Client: The target is a deacylase from Vibrio, possibly one domain of it, and the binder is a nanobody. All structures and binding effects discussed here are computed, not measured, and may be wrong. Residues are counted sequentially along each chain.
Target sequence: MRAVVEVESLLFEGKEVTSIRAITGGFYRPQVELLQWVKEGDLLSVQTDAFGREVRRYLAPREGLVLSLNVEPMRATGALIVRLIH
Starting nanobody: QVQLQESGGGVVGPGGSLRLACAFSGRYSSDLVIAWFRQTPGEERDFVAAILFSGGNTSYGDFVEGRFTITRDNAKNTVNLQMNFLKPEDTADYYCAAIEILSEDGFDFYWGQGTQVTVSS

Folding the sequences together gives this model.
Amino acid sequence: MRAVVEVESLLFEGKEVTSIRAITGGFYRPQVELLQWVKEGDLLSVQTDAFGREVRRYLAPREGLVLSLNVEPMRATGALIVRLIH
Amino acid sequence: QVQLQESGGGVVGPGGSLRLACAFSGRYSSDLVIAWFRQTPGEERDFVAAILFSGGNTSYGDFVEGRFTITRDNAKNTVNLQMNFLKPEDTADYYCAAIEILSEDGFDFYWGQGTQVTVSS
Repeated sequence: MRAVVEVESLLFEGKEVTSIRAITGGFYRPQVELLQWVKEGDLLSVQTDAFGREVRRYLAPREGLVLSLNVEPMRATGALIVRLIH
Repeated sequence: QVQLQESGGGVVGPGGSLRLACAFSGRYSSDLVIAWFRQTPGEERDFVAAILFSGGNTSYGDFVEGRFTITRDNAKNTVNLQMNFLKPEDTADYYCAAIEILSEDGFDFYWGQGTQVTVSS
């Protein structure tokens, strides 16, 4: 399942920033590291329930560099979980 | 505002080495990412390497295969890309970029002018 709560694009000289945000409140485990170059379809983050069961996967919508990741695992709806620059 | 100046490009034979430098100056936040990209005519830009200026974290594109090393020189506000075992397919314009982290939701992106690397027999 591919899900993105919100995608923001900022264009600087042909570059774009994508912000991926939590669709629902929950626990979010990053699957990538800061400055990792990811490809389209790479797993970025997994949302789990309180028992650690996987609820949702968040995939990279395009190739990009990981600039931000959630530090705290508990995220409210709309909170940032991964930011990419393209 | 961040200003960037690349240097170190040139022509080398296969298996040769070059050292690219990206000097940056101006006003910026404490969180600055310096990255190298390359581009050949008619192709999309390839990610080469990046370094987080404050923490020193690094990342490399898959094609680098351990041949390139990105480092920083804090005293000179310079990021260097040491390129070893160069191949003809490394021929490209190499661009330095700076990504300034302004806030949770704010970024500025700056490009250098590029420096040409040509690997030919």

Client: With the starting nanobody as the parent, what does Val33Ile in CDR1 do?

Consultant: It is predicted to leave binding about the same, so the parent stays. Val33 lies against the target's Leu35, and Ile33 does too. Elsewhere the binder gains a few contacts: Glu104 with target Leu80, Phe107 with target Phe12, and the Trp111 side chain with the backbone of target Glu13. The mutation swaps one greasy side chain for a slightly larger one, which probably explains why so little changes.

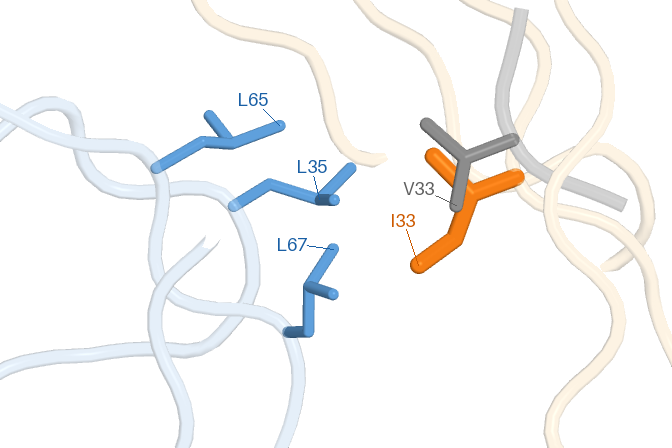
Close-up of Val33Ile, with the old side chain in gray, the new one in orange and the target's Leu35, Leu65 and Leu67 in blue. The close-ups each come from a single predicted structure, whose polar contacts are dashed; the text goes by what most predictions agree on, which may be fewer bonds.

Client: What about Phe109Val, in CDR3?

Consultant: No clear change in binding is predicted here either, and the parent is kept. Phe109 rests on the target's Lys15 and Ile85. Val109 is smaller and keeps only the Ile85 contact. Perhaps the greasy contact with Ile85 is the part that counts, since giving up the aromatic ring and Lys15 costs little.

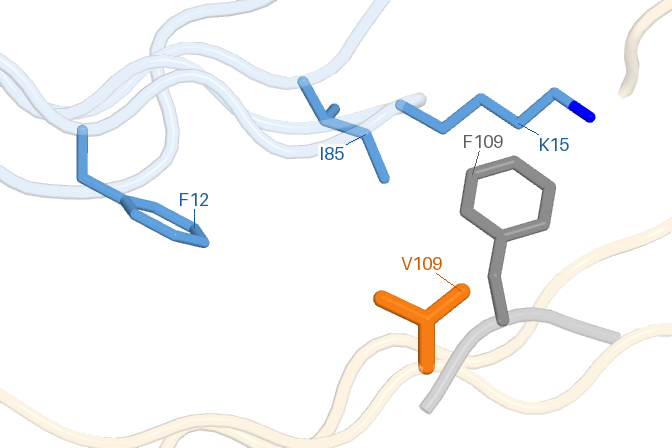
Close-up of Phe109Val, with the target's Phe12, Lys15 and Ile85.

Client: Now CDR2. How does the design with Ala50Val and Ile51Lys fare?

Consultant: This one is predicted to impair binding, so neither mutation is carried forward. In the parent, Ala50 lightly touches the target's Leu35 and Leu65, and Ile51 lightly touches Leu35. The new side chains can't be placed with confidence, so their contacts are unknown. A charged Lys51 beside greasy Leu35 is a plausible cost, but the two mutations aren't separated.

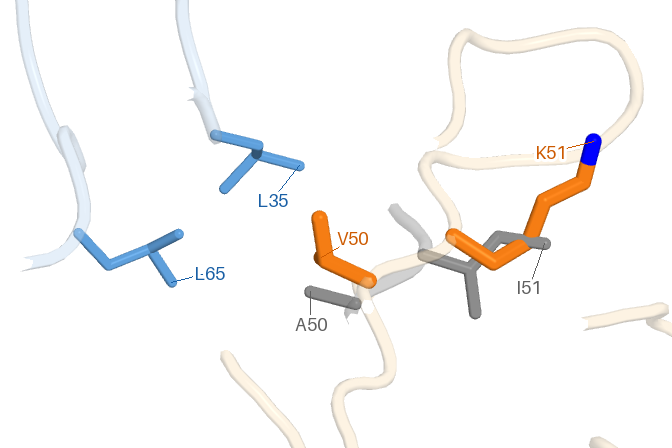
Close-up of Ala50Val and Ile51Lys, with the target's Leu35 and Leu65.

Client: And if Leu52Val joins that pair, giving Ala50Val, Ile51Lys and Leu52Val?

Consultant: Binding is again predicted to be impaired relative to the parent, which stands. Leu52 also sits in CDR2, making light contact with the target's Leu34 and Leu35. As before, the model gives no reliable placement for the new side chains. The contacts therefore don't explain the result, and Leu52Val can't be judged by itself.

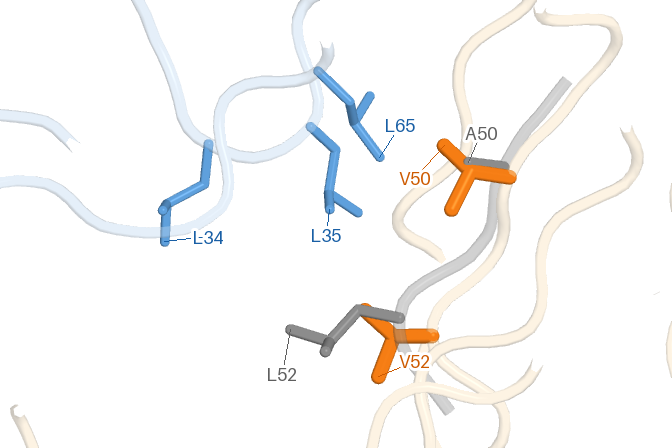
Close-up of Ala50Val and Leu52Val, with the target's Leu34, Leu35 and Leu65.

Client: The next design pairs Val33Gln in CDR1 with Tyr110Phe in CDR3. What is expected?

Consultant: Weaker binding is predicted, and the parent remains unchanged. Val33 rests on target Leu35, while Tyr110 has no steady contact with the target. Neither replacement is placed confidently. Polar Gln33 is probably a poorer partner for Leu35 than Val33 is, though Tyr110Phe may contribute to the loss.

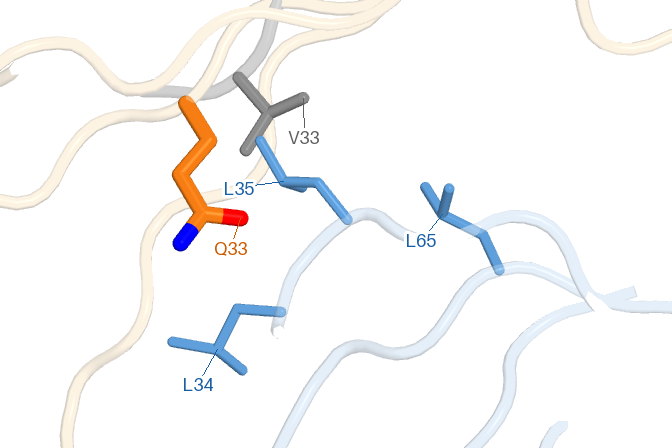
Close-up of Val33Gln, with the target's Leu34, Leu35 and Leu65.

Client: Three CDR3 mutations come next: Ile99Leu, Glu104Gln and Phe107Trp. What happens?

Consultant: Together they are predicted to impair binding, so the parent holds. Ile99 contacts the target's Leu67 and Ile85, and Phe107 lies against Val17, Leu67 and Arg83. Glu104 hydrogen-bonds to target Arg83 through its own backbone. The new contacts can't be modelled confidently. Trp107 is bulkier than Phe107 and may fit less well, but nothing here isolates it from the other two.

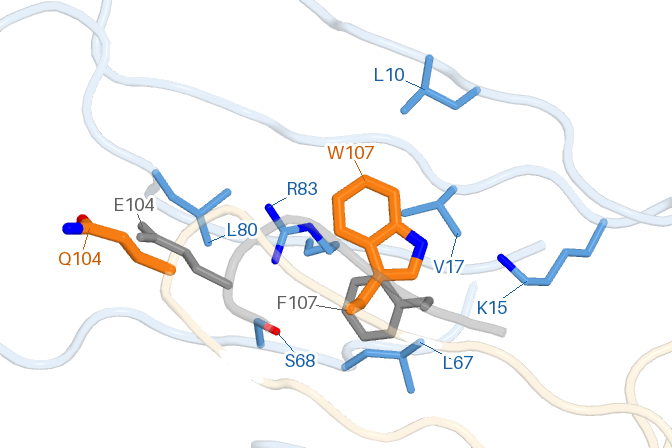
Close-up of Phe107Trp and Glu104Gln, with the target's Leu10, Lys15, Val17, Leu67, Ser68, Leu80 and Arg83.

Client: Does combining Asn57Lys in CDR2 with Phe107Leu in CDR3 change anything?

Consultant: Yes, the pair is predicted to improve binding, and both mutations join the parent. Asn57 only grazes target Leu35, whereas Lys57 lies against it and forms a salt bridge with target Glu33. Leu107 keeps the contacts Phe107 makes with the target's Leu67 and Arg83 but gives up Val17, which the binder's Phe109 now reaches. The new pairing of opposite charges at Glu33 likely helps, although the share due to each mutation is unknown.

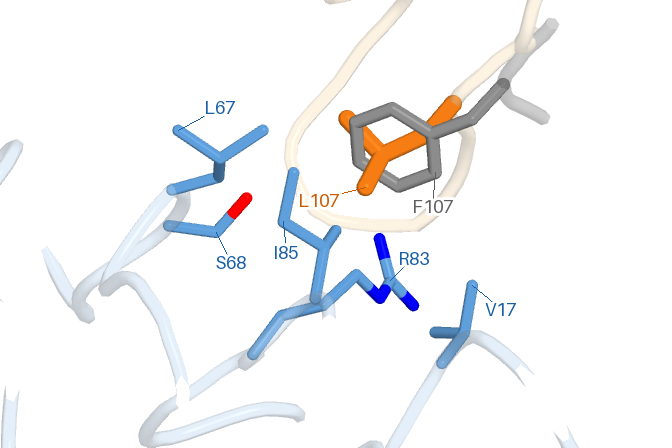
Close-up of Phe107Leu, with the target's Val17, Leu67, Ser68, Arg83 and Ile85.

Client: On that new parent, what does Gly106Arg in CDR3 do?

Consultant: Binding is predicted to stay about level, so Gly106 is retained. Both Gly106 and Arg106 make only slight contact with the target's Arg83. With so little interaction before or after, a small effect is unsurprising.

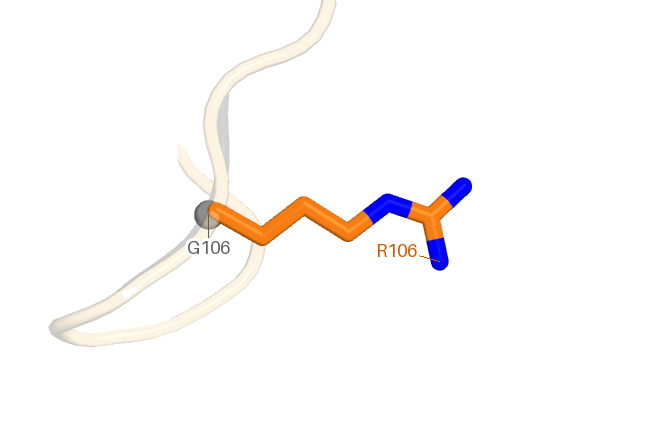
Close-up of Gly106Arg, the old binder laid onto the new pose, with no target residue close enough to be drawn.

Client: Position 109 again: what does Phe109Leu do in this parent?

Consultant: It is predicted to improve binding, and Leu109 is carried forward. Here Phe109 contacts the target's Val17 and Ile85. Leu109 keeps Ile85 and exchanges Val17 for Glu16. A compact, greasy side chain seems to suit the spot beside Ile85. Since this mutation is made alone, the predicted gain belongs to it.

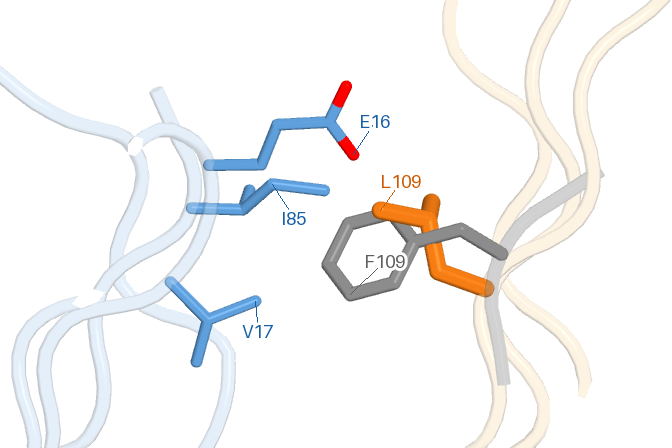
Close-up of Phe109Leu, with the target's Glu16, Val17 and Ile85.

Client: Back in CDR2, what if Ala50Val is combined with Lys57Ser?

Consultant: That combination is predicted to impair binding, and the parent is kept. Val50 makes fuller contact than Ala50 with the target's Leu35 and Leu65. Ser57, however, loses the salt bridge to target Glu33 and only brushes Leu35. The binder's Phe37 also loses its contact with target His86. The missing charge pair is a likely cost, but Ala50Val could share the blame.

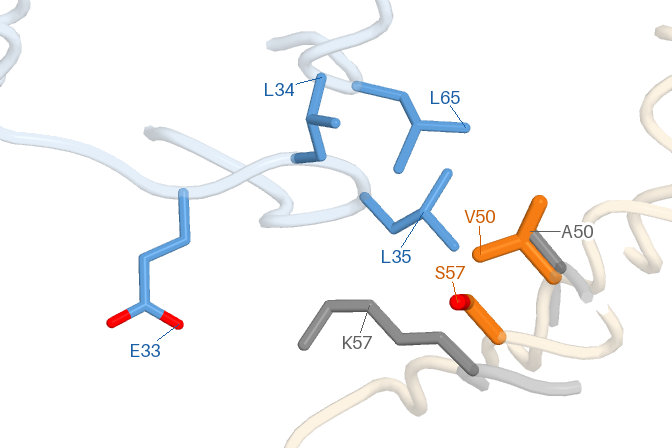
Close-up of Ala50Val and Lys57Ser, with the target's Glu33, Leu34, Leu35 and Leu65.

Client: Position 106 took a positive charge earlier. What about a negative one, Gly106Asp?

Consultant: Again, roughly unchanged binding is predicted, and the parent keeps Gly106. Asp106, like Gly106, makes only marginal contact with target Arg83. The opposite charges might be expected to attract, but the model shows no salt bridge between them.

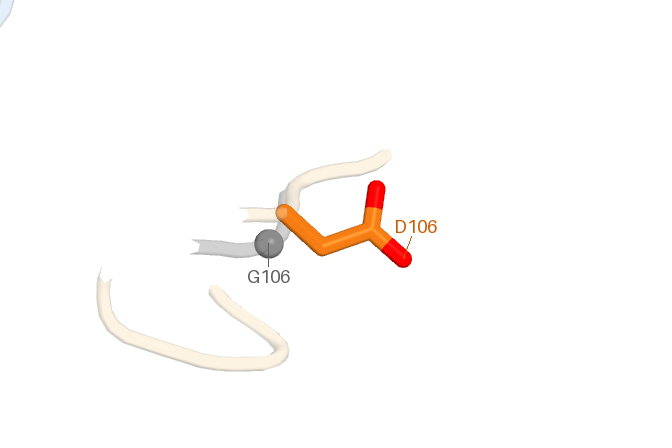
Close-up of Gly106Asp, the old binder laid onto the new pose, with no target residue close enough to be drawn.

Client: How does the design with Lys57Leu in CDR2 and Glu104Trp in CDR3 compare?

Consultant: It is predicted to bind less well than the parent, so both mutations are dropped. In the parent, Lys57 pairs with target Glu33 and Glu104 with target Arg75. Leu57 instead rests on the target's Leu34 and Leu35, and Trp104 on Ala79 and Leu80. Phe37 of the binder loses target His86 as well. The added greasy contact probably doesn't repay the loss of two salt bridges, though the two mutations are not tested apart.

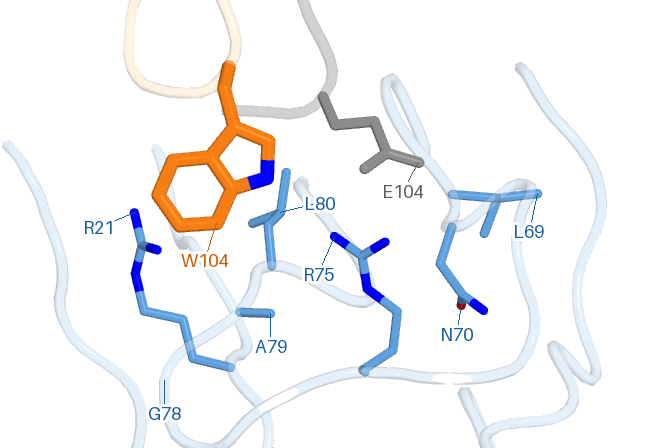
Close-up of Glu104Trp, with the target's Arg21, Leu69, Asn70, Arg75, Gly78, Ala79 and Leu80.

Client: What if two greasy CDR3 residues become polar, with Ile101Arg and Leu107Thr?

Consultant: The pair is predicted to make little difference, and the parent stands. Ile101 lightly touches target Leu67, and Arg101 lightly touches Leu67 and Ser68. Leu107 rests on target Arg83, while Thr107 makes only faint contact with Val17, Leu67 and Arg83. Small losses and gains may be cancelling out, so this doesn't show that each mutation is neutral alone.

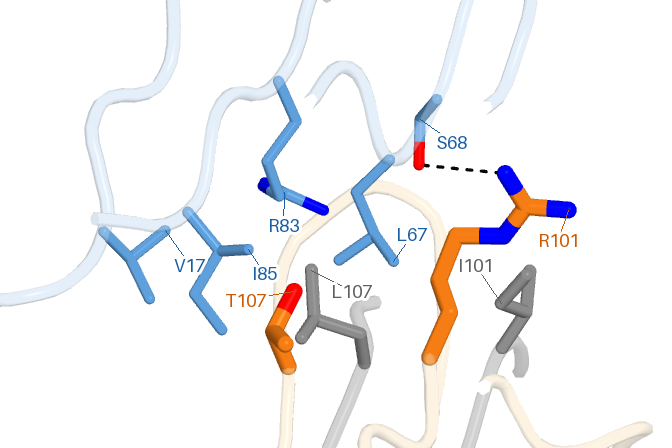
Close-up of Leu107Thr and Ile101Arg, with the target's Val17, Leu67, Ser68, Arg83 and Ile85.

Client: Another CDR3 trio: Glu104Gly, Asp105Gly and Leu107Met. What is the outcome?

Consultant: Impaired binding is predicted, leaving the parent in place. Glu104 and Asp105 form salt bridges with the target's Arg75 and Arg21. Gly104 has no steady contact with the target, and Gly105 offers only a backbone hydrogen bond to Arg83. Met107 does reach more of the target than Leu107: Phe12, Val17 and Leu67 as well as Arg83. Losing two negative charges that face arginines is the likelier cause.

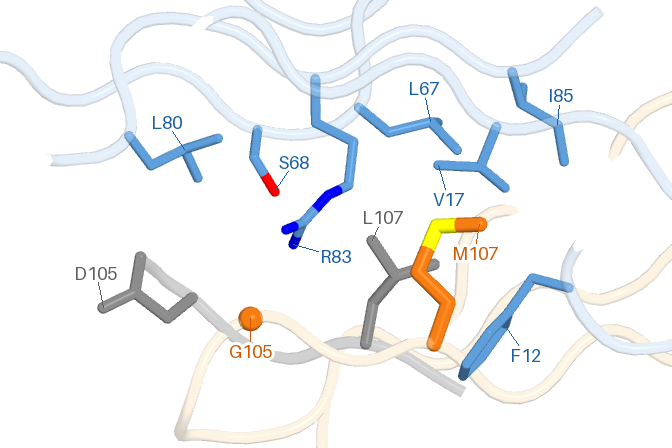
Close-up of Leu107Met and Asp105Gly, with the target's Phe12, Val17, Leu67, Ser68, Leu80, Arg83 and Ile85.

Client: And Leu52Tyr in CDR2 with Asp105Asn and Leu109Met in CDR3?

Consultant: This design, too, is predicted to impair binding, so the parent is unchanged. Tyr52 makes firmer contact than Leu52 with target Leu35. Asn105 replaces the salt bridge to target Arg21 with a hydrogen bond, and Met109 keeps Ile85 but loses Glu16. The binder's Glu44 also comes close to target Glu63, which has the same charge. Losing the negative charge of Asp105 may matter most, but the three mutations can't be ranked.

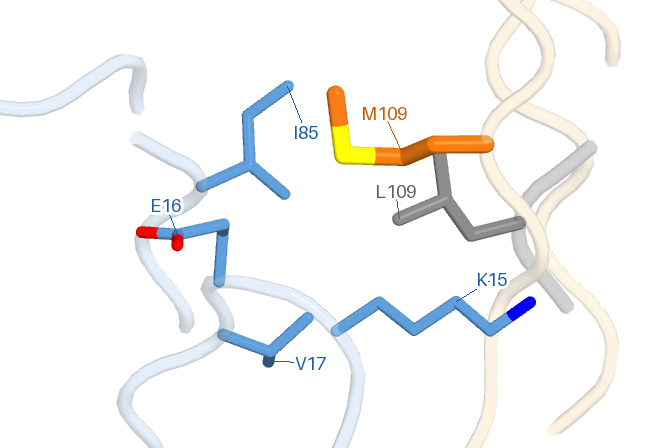
Close-up of Leu109Met, with the target's Lys15, Glu16, Val17 and Ile85.

Client: What does Val33Ile in CDR1 do alongside Glu100Asp and Gly106Asp in CDR3?

Consultant: Together they are predicted to improve binding, and all three enter the parent. Ile33 touches the target's Leu67 as well as Leu35, whereas Val33 reaches only Leu35. Residue 100 has no steady target contact before or after, and Asp106 still just grazes Arg83. Phe37 of the binder loses target His86. The wider greasy contact of Ile33 may help. Even so, Val33Ile was neutral alone in the starting design, as was Gly106Asp in this parent, and Glu100Asp is never tested alone, so the credit stays shared.

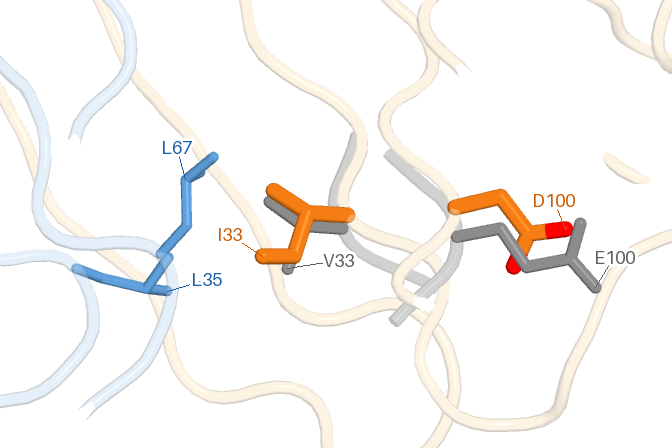
Close-up of Val33Ile and Glu100Asp, with the target's Leu35 and Leu67.

Client: Which design is best overall?

Consultant: This last one. It is predicted to bind far better than the starting nanobody, and its modelled interface is moderately confident. It carries Val33Ile, Asn57Lys, Glu100Asp, Gly106Asp, Phe107Leu and Phe109Leu.
Final nanobody: QVQLQESGGGVVGPGGSLRLACAFSGRYSSDLIIAWFRQTPGEERDFVAAILFSGGKTSYGDFVEGRFTITRDNAKNTVNLQMNFLKPEDTADYYCAAIDILSEDDLDLYWGQGTQVTVSS

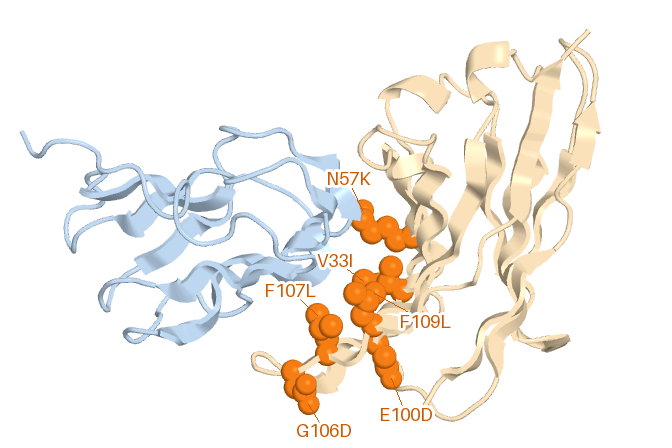
The whole final complex, with the target in pale blue, the binder in pale orange and the side chains that differ from the start as orange spheres.

Client: What, then, does this target want from a binder?

Consultant: The predictions favor greasy side chains against the target's leucines and Ile85, flanked by charges that match its own.

At binder position 33, Val or Ile suits Leu35, while polar Gln appears only in an impaired design. Ile99 reaches Leu67 and Ile85 and is best kept, since its one replacement, Leu, comes in an impaired trio. Position 109 has the clearest evidence: Leu improves on Phe by itself, Val merely matches Phe, and Met appears only in an impaired group. At 107, Leu arrives with a gain and Thr is tolerated alongside Ile101Arg, whereas Trp and Met occur only in impaired designs.

For charge, Lys57 is favored near Glu33. Ser and Leu there both accompany losses, always with a partner mutation. In the final model Lys57 rests on Leu34 and Leu35 and the Glu33 salt bridge is not seen, so that pairing is uncertain. Acidic residues at 104 and 105 suit the target's Arg21, Arg75 and Arg83, and every design that replaces either one is predicted to bind less well.

Position 106 is permissive: Gly, Arg and Asp look alike when tested alone. Positions 50 to 52 are best left as they are, because every design that alters them is impaired, though no single mutation there is isolated. Some contacts are never tested by mutation but persist in the final model: Phe47 against Trp37 and Leu65, and the Ser59 side chain bonded to the backbone of Leu35.

The main things to avoid are giving up the acids that face the arginines and assuming that more contact means better binding. Tyr52, Trp104 and Met107 all gain contacts in designs predicted to do worse.